# Nanobody mutations against a MaoC-like domain-containing protein

The target is a MaoC-like domain-containing protein from Pseudomonadota: MPCIQNLTFDEIELGQSAALTRTLSRADIDMFAAMSGDVNPAHMDEEFASSDIFHKFIAHGMWGGALISAVLGTELPGPGTIYLGQSLRFLRPIFLGDTVTVRVTVRGKNGNRHRVELDCELKNQDGNVVIEGTAEVVAPTEKICVERPTLPTVEVRRAETEVKPNSPDDQLPEAWQREGA

The starting nanobody, numbered sequentially along its chain: QVQLQESGGGLVQAGGSLTLSCAVSGLTNSIDMAGWFRQAPGKEREFVAAILWASGKTYYTDSVKGRFTISRDNAKNTVFLQMNSLKPEDTAVYYCAAEVAEPTVRSAGSSQYNYWGQGTQVTVSS

Folding the sequences together gives this model.
């Protein structure tokens, strides 16, 4: 079985990069909204999204940020990396169905604390940069090779709206509404 | 088949300049990243410079910063290395490298650059 293998500070070189590719699905939008609480109608409401100039749902900007985190944690430097900081600039929307390639590239190294600075870039299928930024990490100092975990299967369920008959207890008793003031 | 061909090497006196070029042919996909590496006799190959194709961002090893400039021509699928203020320590075989396909999961000993040129000799005399 292949392992996730890291790169140590000493193995990392300037200009080295790693990348992952992902296609934005409706499930991705729903899962990100569920985990983050971000229900902005630009991502969640078909009528709102179709009325703007893009005619399509768009990703949460931080969904793109999460892909950067995935590359840093699994590819370069990979396991054992400590994420210190991040800047991001959102240049273009990522539409439902777009395929993005996220890439991190080593810009600089500082041996004192094994710090690595990386440029971060997401580009879409048309070659346009949609997100750019930087990351600062502490690179691992020991080789780690662990069995690659499988991604879980996730299902998002929407809350149902119930229609109920009126009940004799539709209101709180007056005693509970009492204020001593 | 993707092929990389370097040119522009040669003999130059210290303080002089050279421009290396690397033509990439046989592409079925776009170039994601291109770079230059060098290897002096008896030494390991070392990174010199790289450029991200989409954004044009550039990266340099410390010993060449301010002296070397990497660039590319999108229309000709060509990458260049302008080398100024050359020093005898810059003497090496210079290799062009490119990453053309989407990256895969890294493994021990793997390189992000999946295509390499044959090298061009640069000799800087004192």
């Amino acid at each position: 079985m292949p392992c996730i293998q890291n790169l140590t500070f000493d193995e990392i070189e300037l200009g080295q990069s790693a990348a992952l590719t992902r296609t934005l699905s409706r499930a991705d939008i729903d899962m990100f909204a569920a985990m983050s609480g971000d229900v902005n109608p630009a991502h969640m409401d078909e009528e709102f999204a179709s009325s703007d100039i893009f005619h399509k749902f768009i990703a949460h900007g931080m969904w793109g940020g999460a892909l950067i985190s995935a590359v840093l944690g699994t590819e370069l430097p990979g396991p054992g990396t400590i994420y210190l900081g991040q800047s991001l600039r959102f240049l273009r929307p990522i539409f439902l169905g777009d395929t993005v390639t996220v890439r991190v590239t080593v810009r600089g190294k500082n041996g004192n604390r094994h710090r690595v600075e990386l440029d971060c870039e997401l580009k879409n299928q048309d070659g346009n940069v949609v997100i750019e930024g930087t990351a600062e990490v502490v690179a691992p100092t020991e080789k780690i090779c662990v069995e690659r975990p499988t991604l879980p299967t996730v299902e998002v369920r929407r809350a149902e709206t119930e229609v109920k008959p009126n009940s004799p207890d539709d209101q709180l008793p007056e005693a509970w509404q009492r204020e001593g003031a | 088949q993707v092929q990389l061909q370097e040119s522009g090497g040669g003999l130059v006196q210290a303080g002089g300049s050279l421009t290396l070029s690397c033509a990439v042919s046989g592409l079925t996909n776009s170039i994601d990243m291109a770079g230059w590496f060098r290897q002096a006799p008896g030494k390991e190959r070392e990174f010199v410079a790289a450029i991200l194709w989409a954004s044009g961002k550039t990266y340099y090893t410390d010993s060449v910063k301010g002296r070397f400039t990497i660039s590319r021509d999108n229309a000709k699928n060509t990458v260049f290395l302008q080398m100024n203020s050359l020093k005898p320590e810059d003497t090496a075989v210079y290799y062009c490298a490119a990453e053309v396909a989407e990256p895969t999961v890294r493994s021990a000993g793997s390189s992000q650059y999946n295509y390499w040129g044959q090298g061009t000799q640069v000799t800087v005399s004192s």

All structures and binding effects here are computed, not measured.

1. What does Met33Leu + Tyr59Lys + Ala108Thr do to the starting nanobody? Prediction: the modelled interaction gets much weaker, and no reliable pose emerges. In the parent, CDR2's Tyr59 lies against target Gly15, Thr105, Val106 and Arg107 and hydrogen-bonds to Asp119. Met33 only grazes the target and Ala108 makes no lasting contact, so the lost ring is the likeliest cause, though unproven.

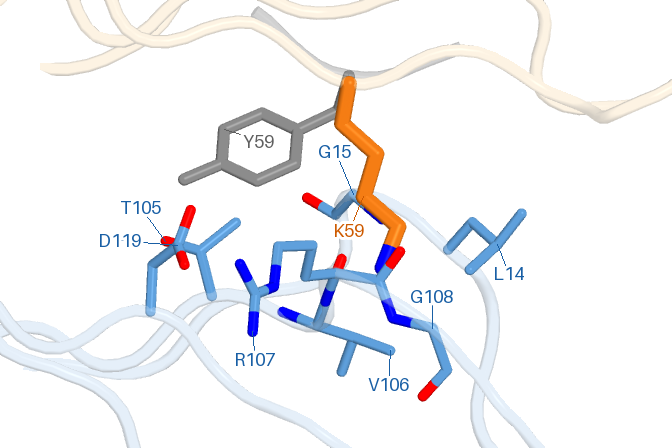
Tyr59Lys on the parent's pose, old side chain gray and new orange, with target residues including Gly15, Arg107 and Asp119 in blue. In every panel, a dashed line is a polar contact in that particular model; the text goes by what most predictions agree on, which may be fewer bonds.

2. How does Ser110Gly + Ser111Phe fare in CDR3? Prediction: predicted affinity increases greatly, and this becomes the parent. Neither serine holds a steady contact. In a shifted pose, Gly110 forms a backbone hydrogen bond with target Ser17, and Phe111 covers target Glu13, Gly15 and Gln16. Binder Met33 also settles against target Ser17 and Arg103. Glycine plausibly lets the loop approach the strand while the ring buries surface.

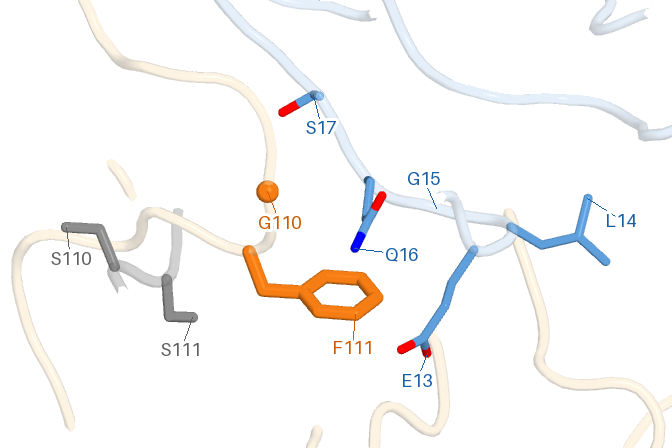
Ser110Gly + Ser111Phe beside target Glu13 through Ser17.

3. What follows from Arg106Lys + Gly110Arg? Prediction: the pair is computed to be highly unfavorable. Binder Arg106 hydrogen-bonds to target Thr74 and forms a salt bridge with Glu75, whereas lysine merely brushes target Thr21. Arg110 reaches target Gln5, Leu7 and Glu75 but gives up the Ser17 backbone bond. The salt bridge from binder Glu99 to target Arg103 also breaks.

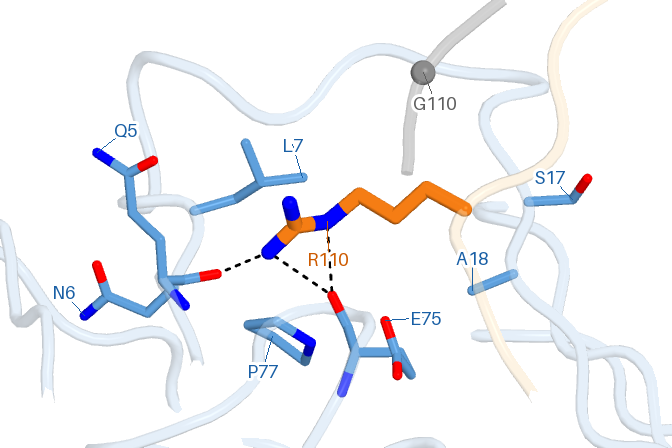
Gly110Arg near target Gln5, Leu7, Ser17 and Glu75, with the parent overlaid on the new pose.

4. What about Glu99Phe + Ser107Trp? Prediction: modelled affinity decreases sharply. Phe99 still touches target Arg103 but cannot pair with its charge, and Trp107 loses serine's hydrogen bonds to the backbone of target Ala19. Aromatic bulk seems a poor exchange for these polar links.

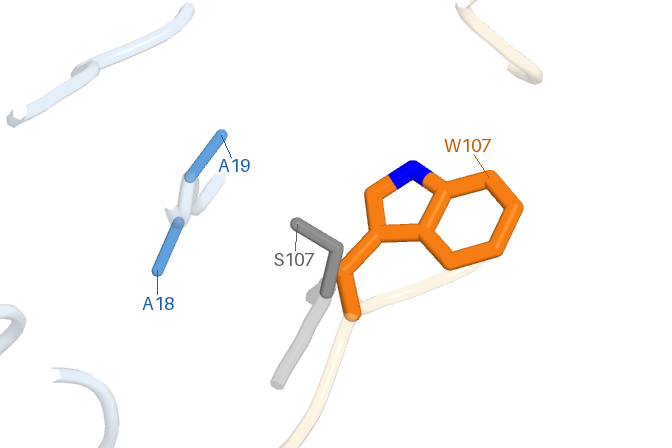
Ser107Trp beside target Ala18 and Ala19.

5. Where does Asp32Asn + Ala54Gly + Gly110Ile lead? Prediction: to a far weaker modelled interaction, without a dependable pose. In the parent, Asp32 forms salt bridges with target Arg103 and Lys123, and Ala54 rests against that lysine. Lost charge, lost packing or crowding at binder position 110 could each be responsible.

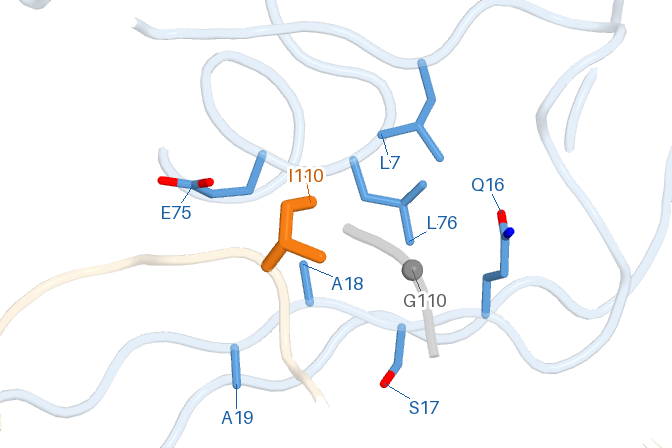
Gly110Ile on the parent's pose, near target Leu7, Ser17 and Glu75.

6. How does the complex respond to Arg106Asn + Ser107Arg? Prediction: computed affinity falls steeply. Asn106 meets target Arg22 and Thr23 instead of Thr74 and Glu75, and the backbone bond of binder residue 107 moves from target Ala19 to Thr21. Binder Gly109 and Gly110 lose their backbone bonds, suggesting that the loop slips along the strand.

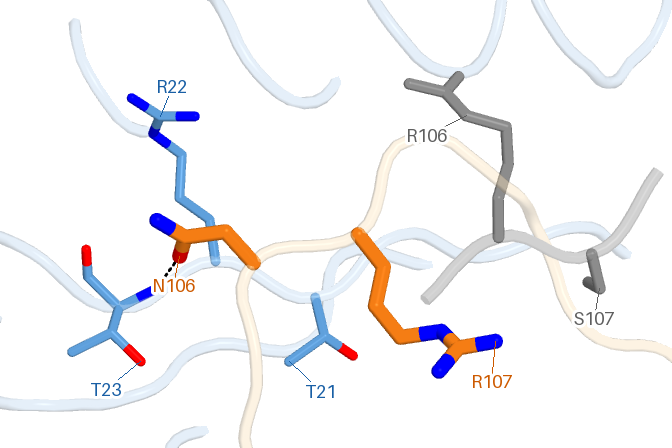
Arg106Asn + Ser107Arg by target Thr21, Arg22 and Thr23, with the parent overlaid on the new pose.

7. And Arg106Gln + Ser107Arg + Gly110Arg? Prediction: the combination is computed to be strongly unfavorable. Gln106 lacks the salt bridge to target Glu75. Binder Arg107, Gly109 and Phe111 now pair with the backbones of target Thr21, Ala19 and Ser17, while Arg110 reaches target Gln5, Leu7 and Glu75. This new register apparently cannot make up for the old contacts.

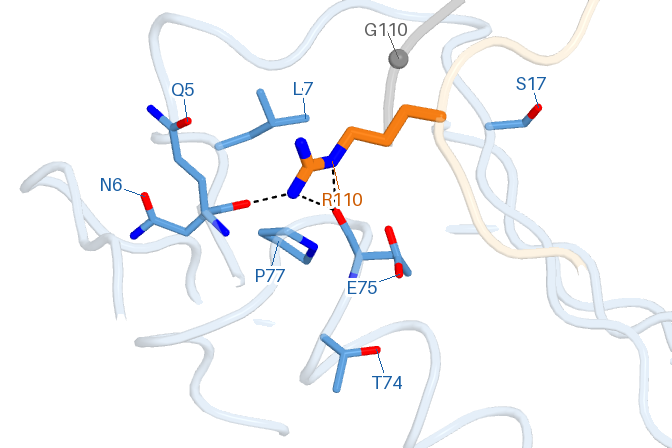
Gly110Arg among target Gln5, Leu7, Ser17 and Glu75.

8. What is the effect of Leu52Ala + Arg106Asn + Ala108Pro? Prediction: the modelled interaction weakens greatly. Binder positions 52 and 108 make only glancing contact before and after, but Asn106 keeps none of arginine's partners. Backbone bonds to target Ala19 and Glu75 also vanish, perhaps because the loop loses an anchor or proline constrains it.

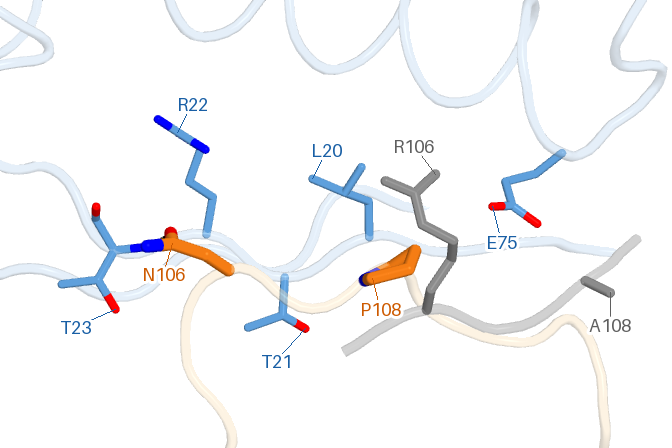
Arg106Asn + Ala108Pro near target Leu20 through Thr23 and Glu75, with the parent overlaid on the new pose.

9. Which way does Lys57Tyr + Ser107Tyr go? Prediction: expected affinity decreases. Tyr57 turns a faint contact with target Glu132 into a hydrogen bond. Tyr107 leans on target Ala19 and keeps the backbone pairing, but loses serine's additional bond there. That small hydroxyl may matter, although this round does not isolate it.

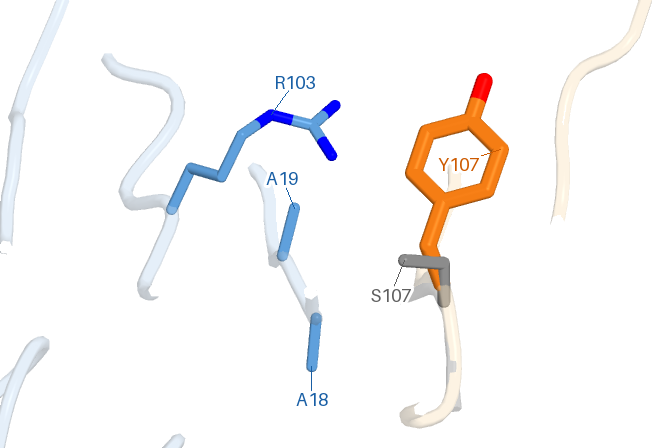
Ser107Tyr with target Ala18, Ala19 and Arg103.

10. What comes of Leu52Arg + Gly110Tyr + Phe111Ile? Prediction: a large drop in computed affinity, with no trustworthy pose. The mutations replace the glycine bonded to target Ser17 and the ring covering target Gly15, and add positive charge near target Arg103. Any of these could contribute.

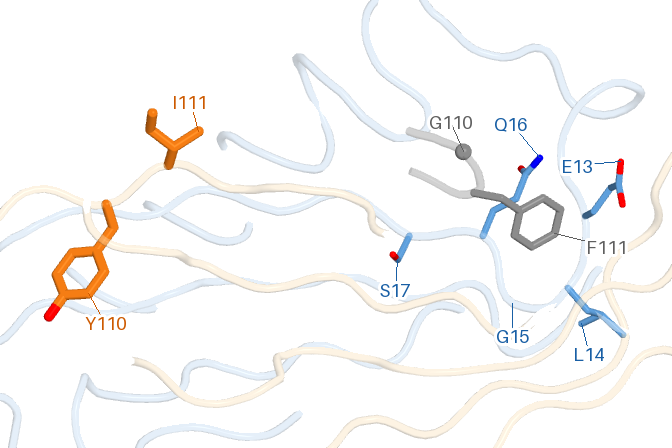
Gly110Tyr + Phe111Ile on the parent's pose, beside target Glu13 through Ser17.

11. How does Ala54Pro + Phe111Thr compare with the parent? Prediction: the modelled interaction is much weaker. Pro54 only skims target Lys123, where alanine sits snugly, and Thr111 keeps none of the ring's contacts. Binder Met33 also leaves target Ser17 and Arg103, undoing more of round 2's gains.

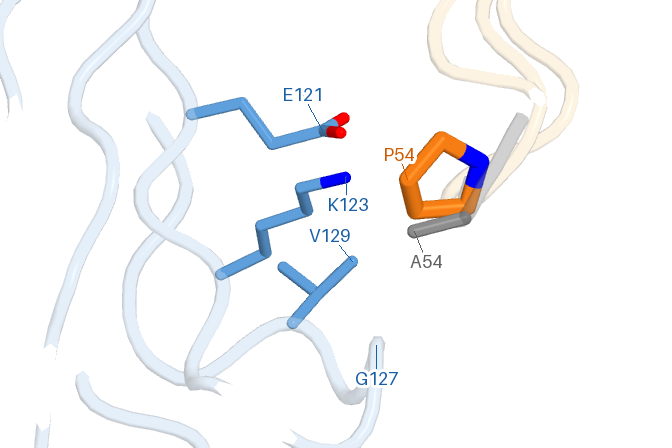
Ala54Pro near target Glu121, Lys123, Gly127 and Val129.

12. What happens with Ala101Val + Val105Thr? Prediction: the pair is computed to be favorable and becomes the parent. Unlike alanine, Val101 lightly touches target Thr21, Thr101 and Arg103. Thr105 preserves the backbone bond to target Thr21, while binder Arg106 loses its bond to target Thr74. These small changes do not clearly explain the gain.

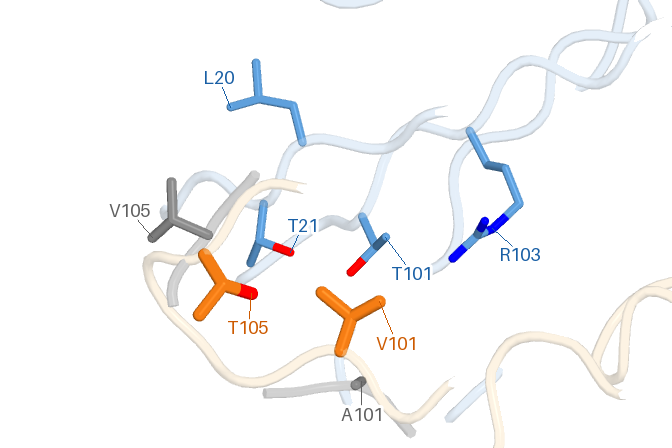
Ala101Val + Val105Thr with target Leu20, Thr21, Thr101 and Arg103.

13. What about Ile31Glu + Glu102Leu + Thr104Gly? Prediction: the modelled interaction gets stronger, and all three mutations carry forward. The backbones of Gly104 and Thr105 gain hydrogen bonds to target Thr21, and binder Val101 closes against it; Leu102, like the glutamate, only grazes it. Binder residue 31 loses its backbone bond to target Lys123, and Asp32 its salt bridge to target Arg103. The closer fit around Thr21 may outweigh those losses.

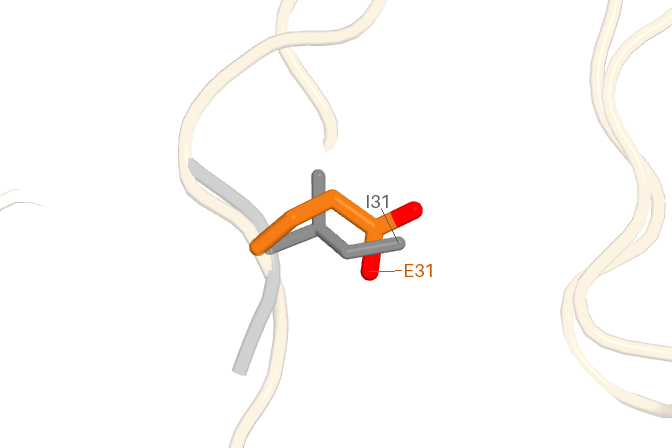
Ile31Glu, with no target residue near enough to draw.

14. How does Tyr59His + Glu99Trp fare? Prediction: expected affinity decreases greatly, and the binder cannot be placed reliably. Histidine may not reproduce tyrosine's packing and bond to target Asp119. Tryptophan, like phenylalanine in round 4, removes the charge facing target Arg103.

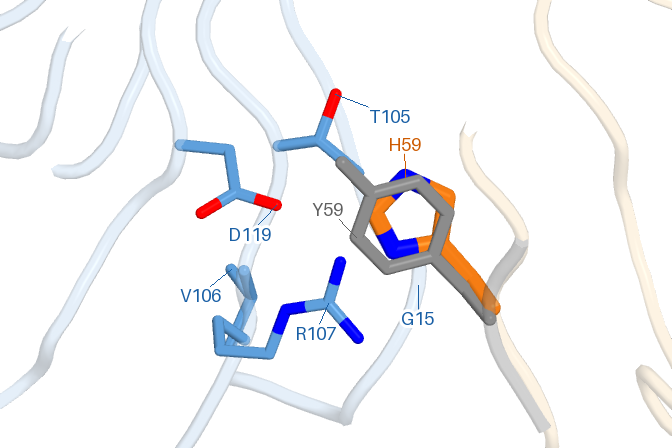
Tyr59His on the parent's pose, with target Gly15, Thr105, Arg107 and Asp119.

15. What does Asp32Tyr + Tyr59Phe do? Prediction: it is computed to be very unfavorable, leaving the pose uncertain. Phe59 keeps the ring but lacks the hydroxyl that bonds to target Asp119, and Tyr32 cannot form a salt bridge with target Lys123. Either loss may matter.

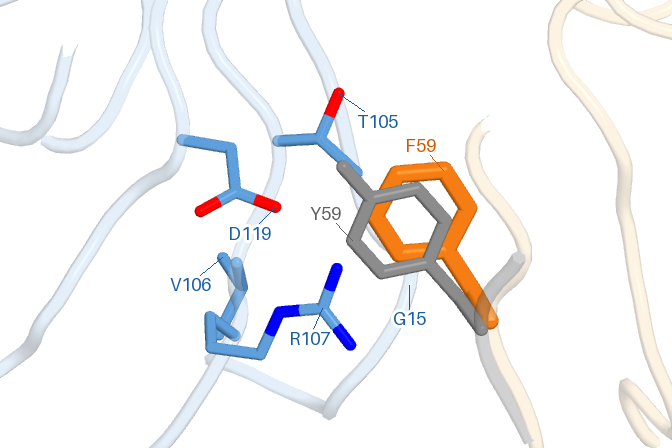
Tyr59Phe on the parent's pose, with target Gly15, Thr105, Arg107 and Asp119.

16. And Ala108Pro + Gly110Thr + Phe111Ser? Prediction: the modelled interaction gets weaker. Pro108 stays as peripheral as alanine, Thr110 trades the target Ser17 backbone bond for contact with Gln5 and Leu7, and Ser111 finds no stable partner. New bonds from binder Gly109 and Gln112 to target Gln16 and Ser17 may soften the loss.

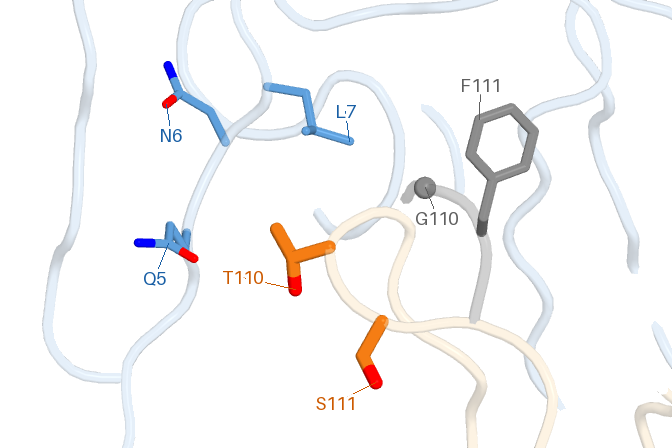
Gly110Thr + Phe111Ser near target Gln5, Asn6 and Leu7, with the parent overlaid on the new pose.

17. Where does Thr105Val + Gly110Thr lead? Prediction: computed affinity decreases sharply. Val105 and Thr110 lose the backbone bonds to target Thr21 and Ser17, and binder Gly109 releases target Glu75. Since valine supports the Thr21 bond in an earlier parent, Thr110 is the likelier cause, though round 16's milder loss suggests that context matters.

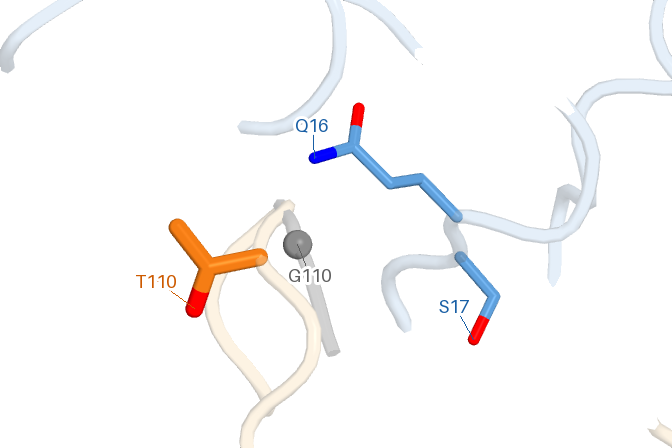
Gly110Thr beside target Gln16 and Ser17.

The best design comes from round 13 and carries Ile31Glu + Ala101Val + Glu102Leu + Thr104Gly + Val105Thr + Ser110Gly + Ser111Phe. Its interface is modelled with confidence, and its predicted interaction is much stronger than the starting nanobody's.

Its sequence: QVQLQESGGGLVQAGGSLTLSCAVSGLTNSEDMAGWFRQAPGKEREFVAAILWASGKTYYTDSVKGRFTISRDNAKNTVFLQMNSLKPEDTAVYYCAAEVVLPGTRSAGGFQYNYWGQGTQVTVSS

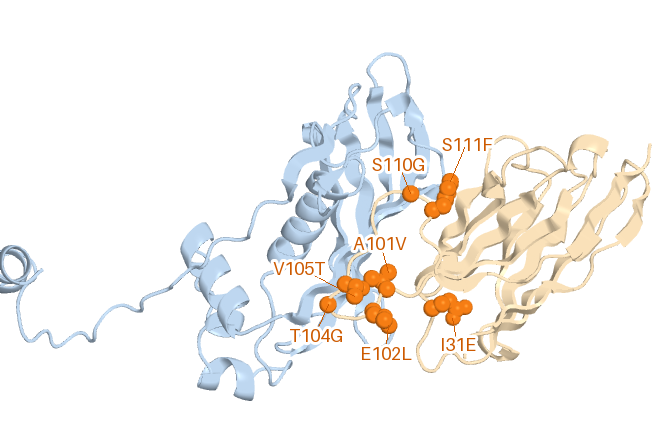
The final complex, target pale blue and binder pale orange, with side chains that differ from the start as orange spheres.

What does this target want from a binder? The predictions favor a CDR3 that follows its strand backbone to backbone, pairing binder Thr105, Ser107 and Gly110 with target Thr21, Ala19 and Ser17. They favor small residues along that path, especially serine at 107 and glycine at 110, with an aromatic ring at 111 over target Gly15 and arginine at 106 facing target Glu75. Binder Val101 and Gly104 appear to improve the fit around target Thr21.

Elsewhere, they favor keeping binder Tyr59, ring and hydroxyl together, by target Asp119, and acids at binder positions 32 and 99 opposite target Lys123 and Arg103. They disfavor replacing those acids, enlarging binder residues 107 or 110, and shifting the strand register, even when new contacts appear. Because every round combines mutations, these preferences for individual positions remain inferences.